Researcher: An isoleucine sits in a glycine-rich loop of the target, a DUF3168 domain-containing protein from an unclassified Bradyrhizobium.

The target sequence is: MLTDPTSAIWDAVKARLLSDPDIASVFADRVYDKIQNTPTFPYISLGAVQVLPELGEGIDAAEVFLTLNSWTRFTGSDALRSGGKYLIAALHDEELQIEGGAVLSILLESSRTIPDPDGVTKHGVYTFQILTDANVL

The starting minibinder is: MDYYKEKAKNPDISEELRKRLEWYIRIYNLIEQIEKYLKNKGIDFSDDTEEARYYYEILGRLKHAKEKALKKIQ

Predicted complex (target, then binder):
Amino acid sequence: MLTDPTSAIWDAVKARLLSDPDIASVFADRVYDKIQNTPTFPYISLGAVQVLPELGEGIDAAEVFLTLNSWTRFTGSDALRSGGKYLIAALHDEELQIEGGAVLSILLESSRTIPDPDGVTKHGVYTFQILTDANVL
Amino acid sequence: MDYYKEKAKNPDISEELRKRLEWYIRIYNLIEQIEKYLKNKGIDFSDDTEEARYYYEILGRLKHAKEKALKKIQ
Repeated sequence: MLTDPTSAIWDAVKARLLSDPDIASVFADRVYDKIQNTPTFPYISLGAVQVLPELGEGIDAAEVFLTLNSWTRFTGSDALRSGGKYLIAALHDEELQIEGGAVLSILLESSRTIPDPDGVTKHGVYTFQILTDANVL
Repeated sequence: MDYYKEKAKNPDISEELRKRLEWYIRIYNLIEQIEKYLKNKGIDFSDDTEEARYYYEILGRLKHAKEKALKKIQ
């Protein structure tokens, strides 16, 4: 586990989101790694995590693809646009440092909105490509 | 690079500057590790392979991050 960056990365991402006032204006503190039975909308949840744990011999880094889900219920478009924009702005090309390792690069790889037939629930899917190392200088 | 490593050891700098120096040094060292790996494997920038594209994309991302980190310590 000392070289497993997944939990440290999620902790750093969650901390960054929870500390961001724009995120708070839409999602408050509703950033979850596990979906509760009936979470209060709007919220952000952790999705898929893929780890490429070894880049090569002598390279002290891993690549992680981290997916975040946003869930909003709003009849106007402004809240959805602001929430997604704020989520990207909070993470894309930002510095995320943690004890025992660091996020050296985090970039948005892809985003999409999945249509909801009820017309009021919006589901955003954001995948970030992350380079991290577990070594401490 | 030796300049920045020695500056990071100076007990008189602020903790904020120390953290920024250590961040820059970490990115710099990782780029060197990848470049050494590519040299040892004979993987060249001009190769048109998935492997070469993967590593050179990673280097581009790290060089971008290094440039940003350097600006914060100058």

How do they meet?

Modeller: The binder's second and third helices lie against that loop, which carries I59, and a nearby strand surface including the target's E63, L104 and L131. All structures and binding effects here are computed, not measured.

Researcher: Binder Y54 touches target L55 and hydrogen-bonds to E63, while binder E57 grazes target Q129. Is Y54R with E57D a gain or a loss for binding?

Modeller: A predicted gain, so this becomes the running best. R54 forms a salt bridge with target E63 and hydrogen-bonds to the P53 backbone. That pairing may outweigh D57's like charge near E63, though the substitutions arrive together.

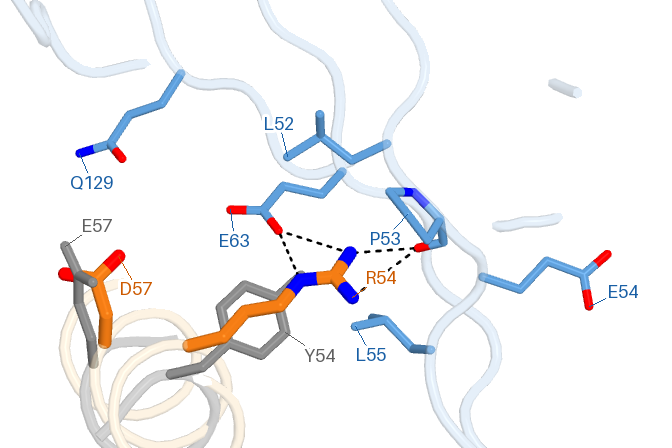
Y54R and E57D near target P53, L55 and E63, with old side chains gray, new ones orange and target residues blue. The close-ups each come from a single predicted structure, whose polar contacts are dashed; the text follows the consensus of the predictions, so the two can differ.

Researcher: Binder I34 rests against target I59, and R54 holds P53 and E63. Does I34K with R54Q weaken the interaction?

Modeller: Yes, greatly, by prediction, and no reliable bound arrangement emerges. Putting a charge beside I59 and removing one beside E63 could both hurt.

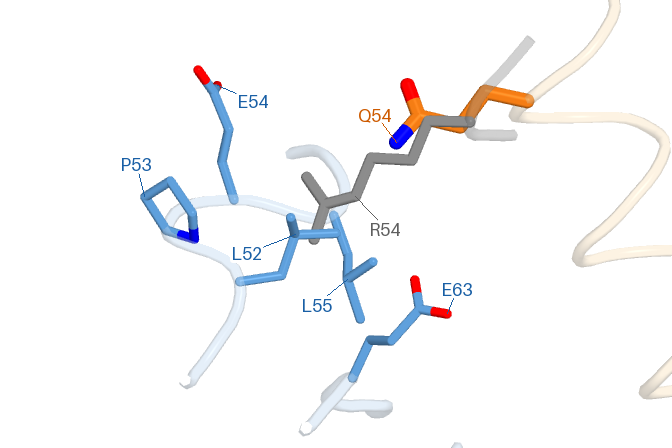
R54Q near target P53, L55 and E63.

Researcher: The binder's K63 has no lasting target contact. Does the K63Y variant bind less well than the running best?

Modeller: No, it is predicted to bind better, and it carries forward. Y63 makes no lasting contact either. Binder L30 gains contact with target L104 while binder R26 loses some with D133, which doesn't clearly explain the gain.

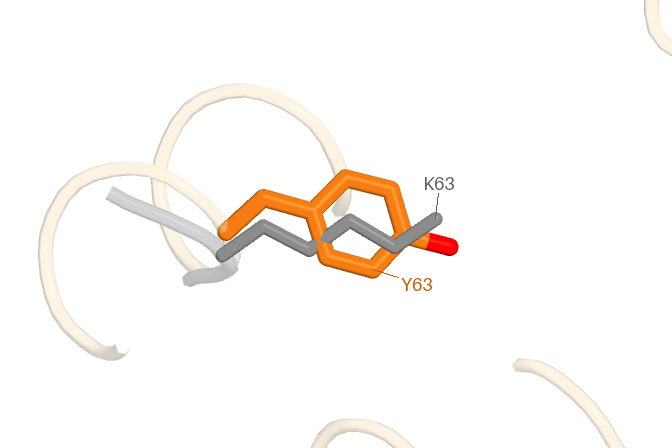
K63Y, with no target residue close enough to draw.

Researcher: Binder I34 touches target I59, and Y37 covers G56 and I59. Does I34F with Y37G make a better binder?

Modeller: No, a far worse one in the predictions. F34 still meets I59, but G37 loses its hold, and binder Q33 loses packing against I59 and D60. Uncovering the loop may be costly, and glycine may loosen the helix, though F34 could contribute.

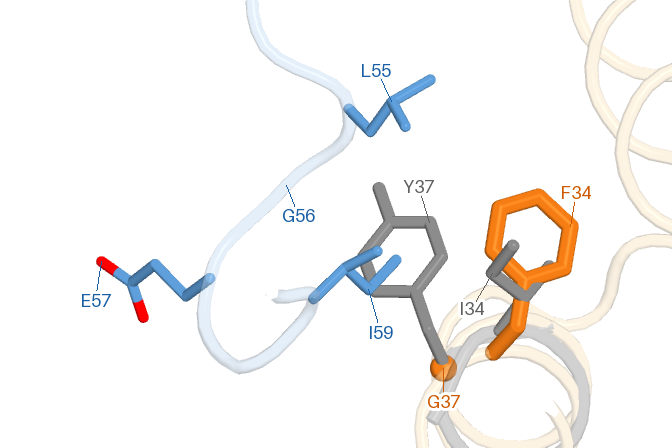
Y37G and I34F near target G56 and I59.

Researcher: Binder I27 brushes target L104, and K72 forms a salt bridge with E95. Is I27H with K72E a gain or a loss?

Modeller: Seemingly a wash in predicted binding, so neither stays. H27 lies against L104 and hydrogen-bonds to its backbone, while E72 loses E95. These effects may cancel, or both may be small.

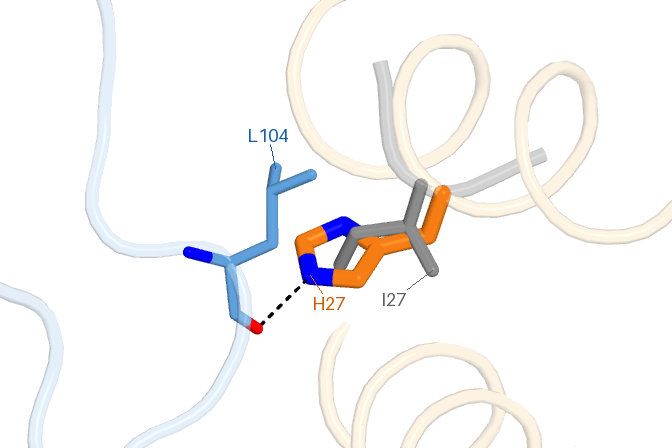
I27H beside target L104.

Researcher: Binder Y37 spans target G56 and I59. Does Y37Q weaken the interaction?

Modeller: Yes, the modelled interaction weakens. Q37 keeps I59 but loses G56, and binder Y55's hydrogen bond moves from the target's G56 backbone to that of L55. Glycine leaves the backbone accessible, and a flat ring probably covers it better.

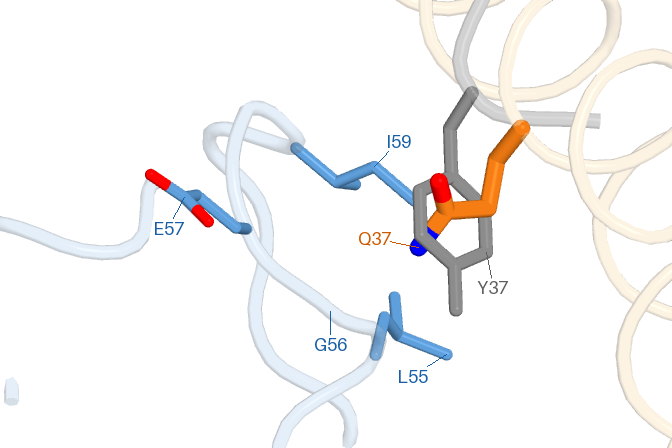
Y37Q near target G56 and I59.

Researcher: Binder Q33 touches target I59 and hydrogen-bonds to D60's side chain and backbone. Binder Y55 touches L55 and I59 and bonds to the G56 backbone. Does Q33N with Y55H bind less well than the running best?

Modeller: Yes, less well, as computed. H55 retains L55 and the G56 bond, but N33 only skims target G58. Asparagine, one carbon shorter, probably cannot reach D60, though its effect isn't isolated.

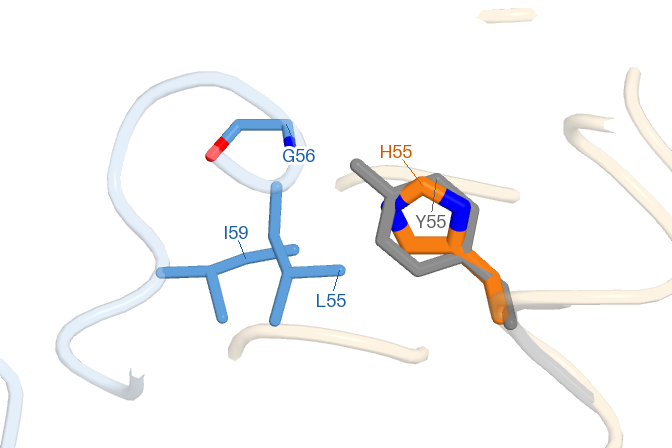
Y55H near target L55, G56 and I59.

Researcher: Binder W23 lies against target E95, A102 and L104. Does W23L make a better binder?

Modeller: No, predicted binding is about the same, and W23 stays. L23 only brushes target A102, V103 and L104, while binder R26 gains contacts with D60 and D133. The large ring seems dispensable, perhaps because R26 compensates.

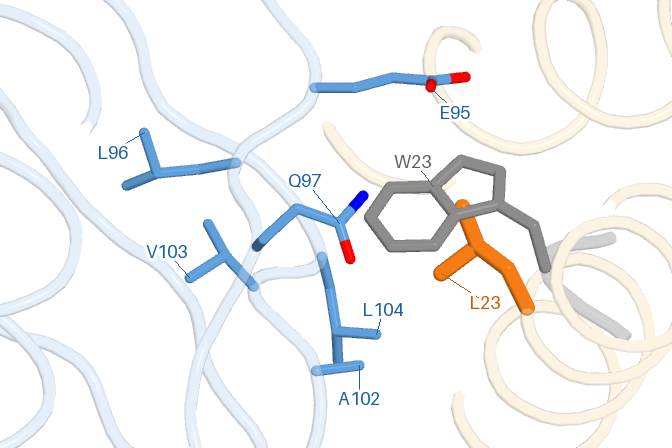
W23L near target E95, A102, V103 and L104.

Researcher: Binder R54 bonds to the target's P53 backbone and E63. Is R54I a gain or a loss?

Modeller: A predicted loss. I54 makes no lasting contact. This single substitution suggests that arginine's reach, charge and hydrogen bonds matter here.

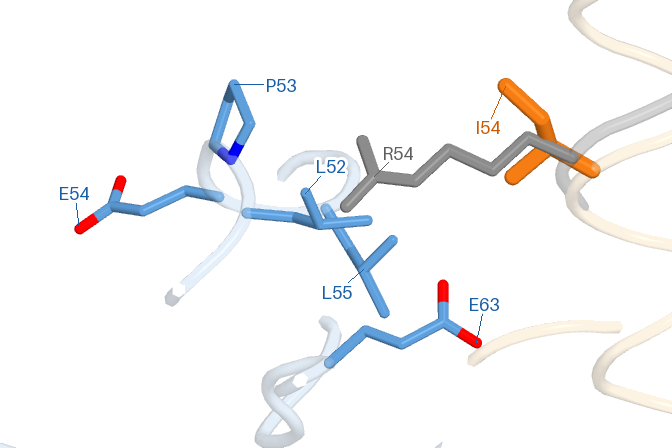
R54I near target P53, L55 and E63.

Researcher: Does Y37L, replacing the binder's ring over target G56 and I59, weaken the interaction?

Modeller: Yes, it is expected to. Like glutamine, leucine keeps I59 but loses G56, and binder Y55's hydrogen bond shifts the same way. Being hydrophobic is apparently not enough.

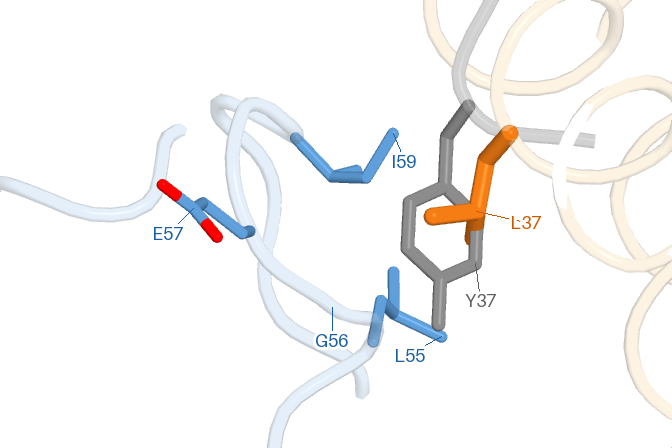
Y37L near target G56 and I59.

Researcher: Binder R20 has no lasting target contact, and L30 touches target A61 and L104. Does R20K with L30A bind less well than the running best?

Modeller: No, it is predicted to bind better, and becomes the running best. K20 pairs with target E95, which binder K72 releases. A30 just grazes L104, and binder W23 trades packing against A102 and L104 for a hydrogen bond to the V103 backbone. The smaller residue may let the helix settle differently, but neither substitution earns sole credit.

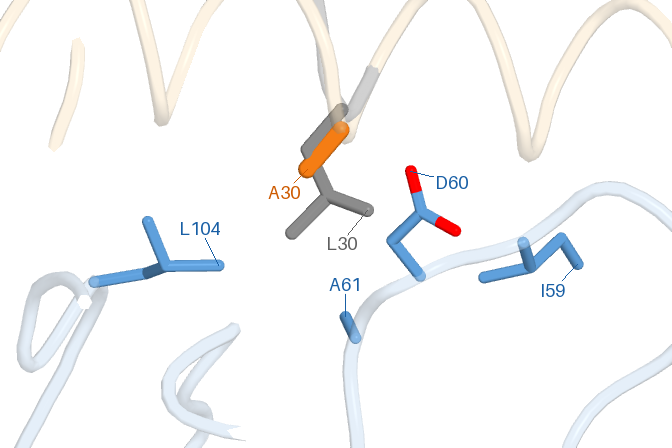
L30A near target A61 and L104.

Researcher: Binder W23 now touches target E95 and bonds to V103, while D57 sits near E63's like charge. Does W23R with D57H make a better binder?

Modeller: No, the prediction is essentially unchanged, so neither is kept. R23 forms a salt bridge with E95 and bonds to the V103 and L104 backbones, and H57 brushes Q129. Binder R61 swaps target E63 for E109 and leaves L131, possibly offsetting any benefit.

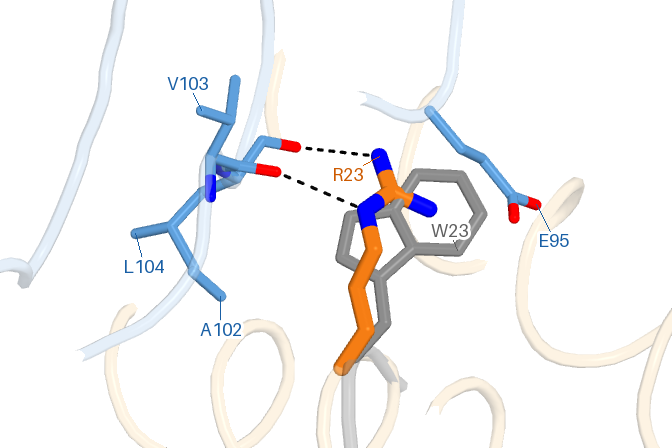
W23R near target E95, V103 and L104.

Researcher: Binder A30 only grazes target L104. Is A30Y a gain or a loss?

Modeller: Seemingly a loss in modelled binding. Y30 touches target D60, A61 and L104 and hydrogen-bonds to D133, yet the binder's K20 loses E95 and its W23 loses the V103 bond. The bulk probably shifts the helix, so added contacts come at a price.

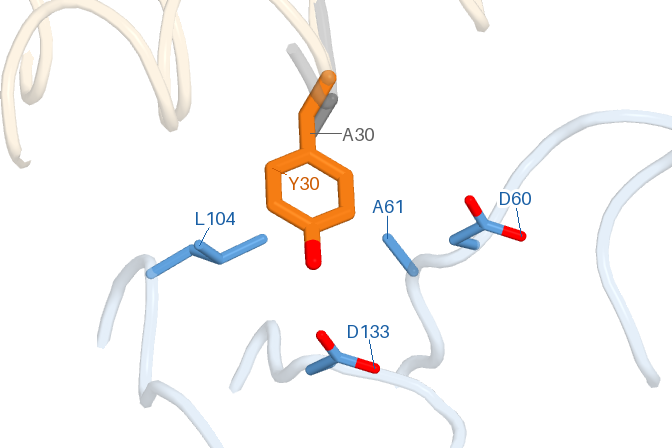
A30Y near target D60, A61, L104 and D133.

Researcher: Binder L62 nestles against target L104 and L131. Does L62F weaken the interaction?

Modeller: Yes, according to the prediction. F62 keeps both and adds target A61, but the binder's W23 loses its V103 bond and its R26 leaves A102. The ring may crowd a spot that leucine already fills.

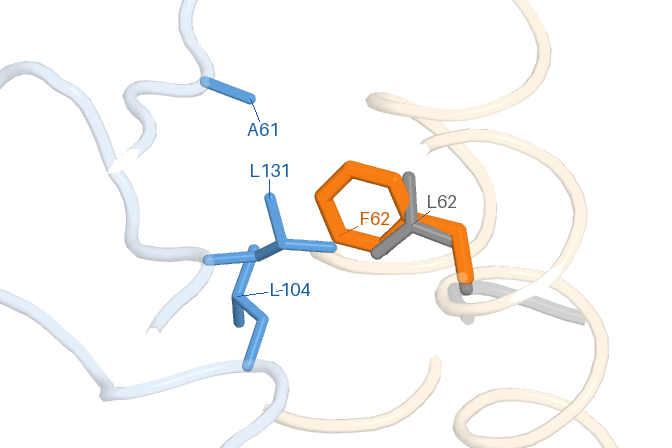
L62F near target A61, L104 and L131.

Researcher: Does Y37W, again at the binder position over target G56 and I59, bind less well than the running best?

Modeller: No, it is computed to bind just as well, and Y37 stays. Tryptophan preserves both contacts, which suggests that a broad aromatic face matters more than tyrosine's hydroxyl.

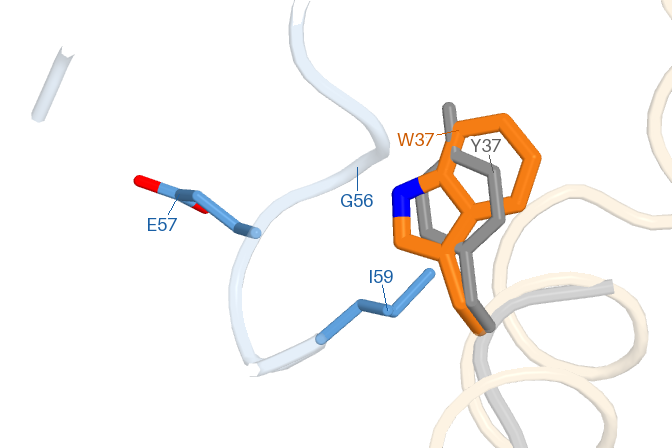
Y37W near target G56 and I59.

Researcher: Binder Y55 touches target L55 and bonds to G56. Binder R61 pairs with E63 and lies across L107, Q129 and L131. Does Y55I with R61Y make a better binder?

Modeller: No, it's no different in the predictions, and isn't kept. I55 skims L55 and I59, while Y61 retains L107 and Q129. Binder D57 no longer sits near E63, and that relief might offset the lost bonds.

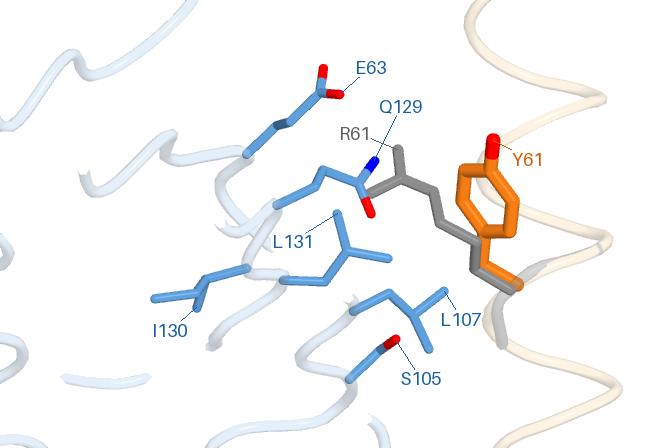
R61Y near target E63, L107, Q129 and L131.

Researcher: Binder Y55 holds target L55 and G56, and I58 touches L55, E63 and L131. Is Y55K with I58A a gain or a loss?

Modeller: A predicted loss. K55 touches L55 and bonds to its backbone, A58 retains only L131, and binder R61 loses its E63 salt bridge. Since the previous variant tolerates losing Y55, I suspect the gap at position 58, though lysine could contribute.

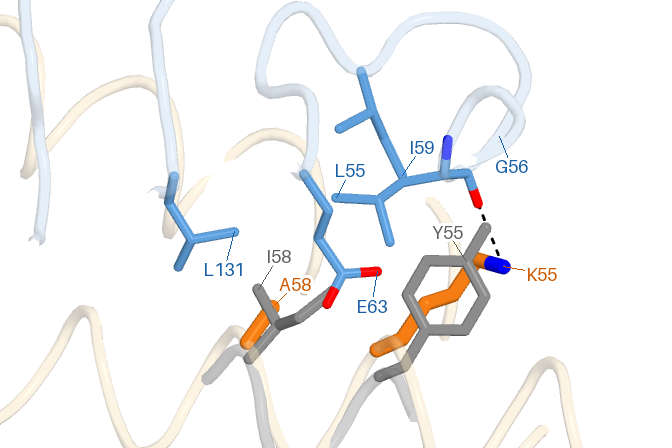
Y55K and I58A near target L55, G56, E63 and L131.

Researcher: Binder R54 holds target P53 and E63, with D57 close to E63's negative charge. Does R54M with D57V weaken the interaction?

Modeller: Yes, the predicted interaction weakens. M54 only brushes target L55, V57 makes no lasting contact, and binder R61 also loses E63. Removing the like charge apparently cannot repay the lost salt bridges.

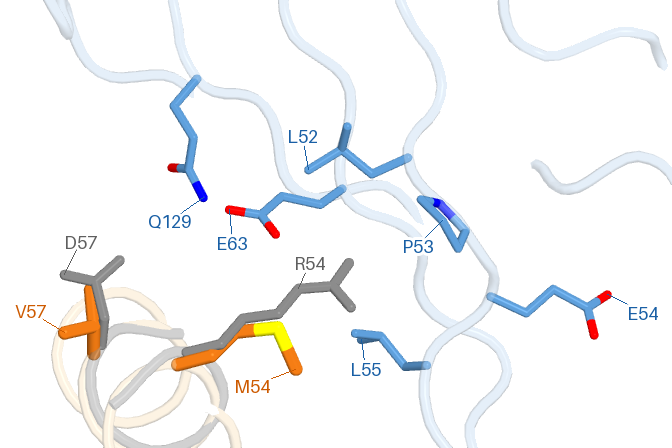
R54M and D57V near target P53, L55 and E63.

Researcher: Which design is best overall?

Modeller: The one carrying R20K, L30A, Y54R, E57D and K63Y. It is predicted to bind far better than the start, with a confidently modelled interface.

Its sequence is: MDYYKEKAKNPDISEELRKKLEWYIRIYNAIEQIEKYLKNKGIDFSDDTEEARRYYDILGRLYHAKEKALKKIQ

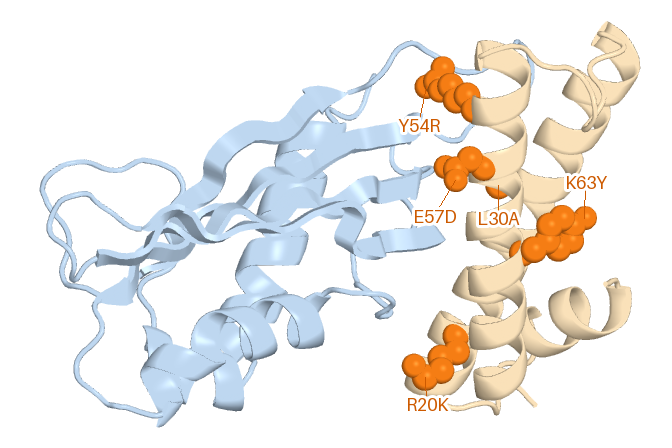
The final complex, with the target pale blue, the binder pale orange and side chains that differ from the start as orange spheres.

Researcher: What does this target want from a binder?

Modeller: The predictions favor an aromatic ring at binder position 37 over target G56 and I59, and arginine at 54 reaching P53 and E63. They also favor leucine at 62 against target L104 and L131, and a small residue at 30, seen with lysine at 20 facing E95. Paired substitutions suggest keeping the binder's Q33 for target D60, I34 for I59, and I58 for L55 and L131. Tyrosine at binder position 63 is favored for unclear reasons, while 23, 55 and 61 tolerate some substitutions. Avoid uncovering the loop, removing the positive charge at 54, or adding bulky rings at 30 and 62.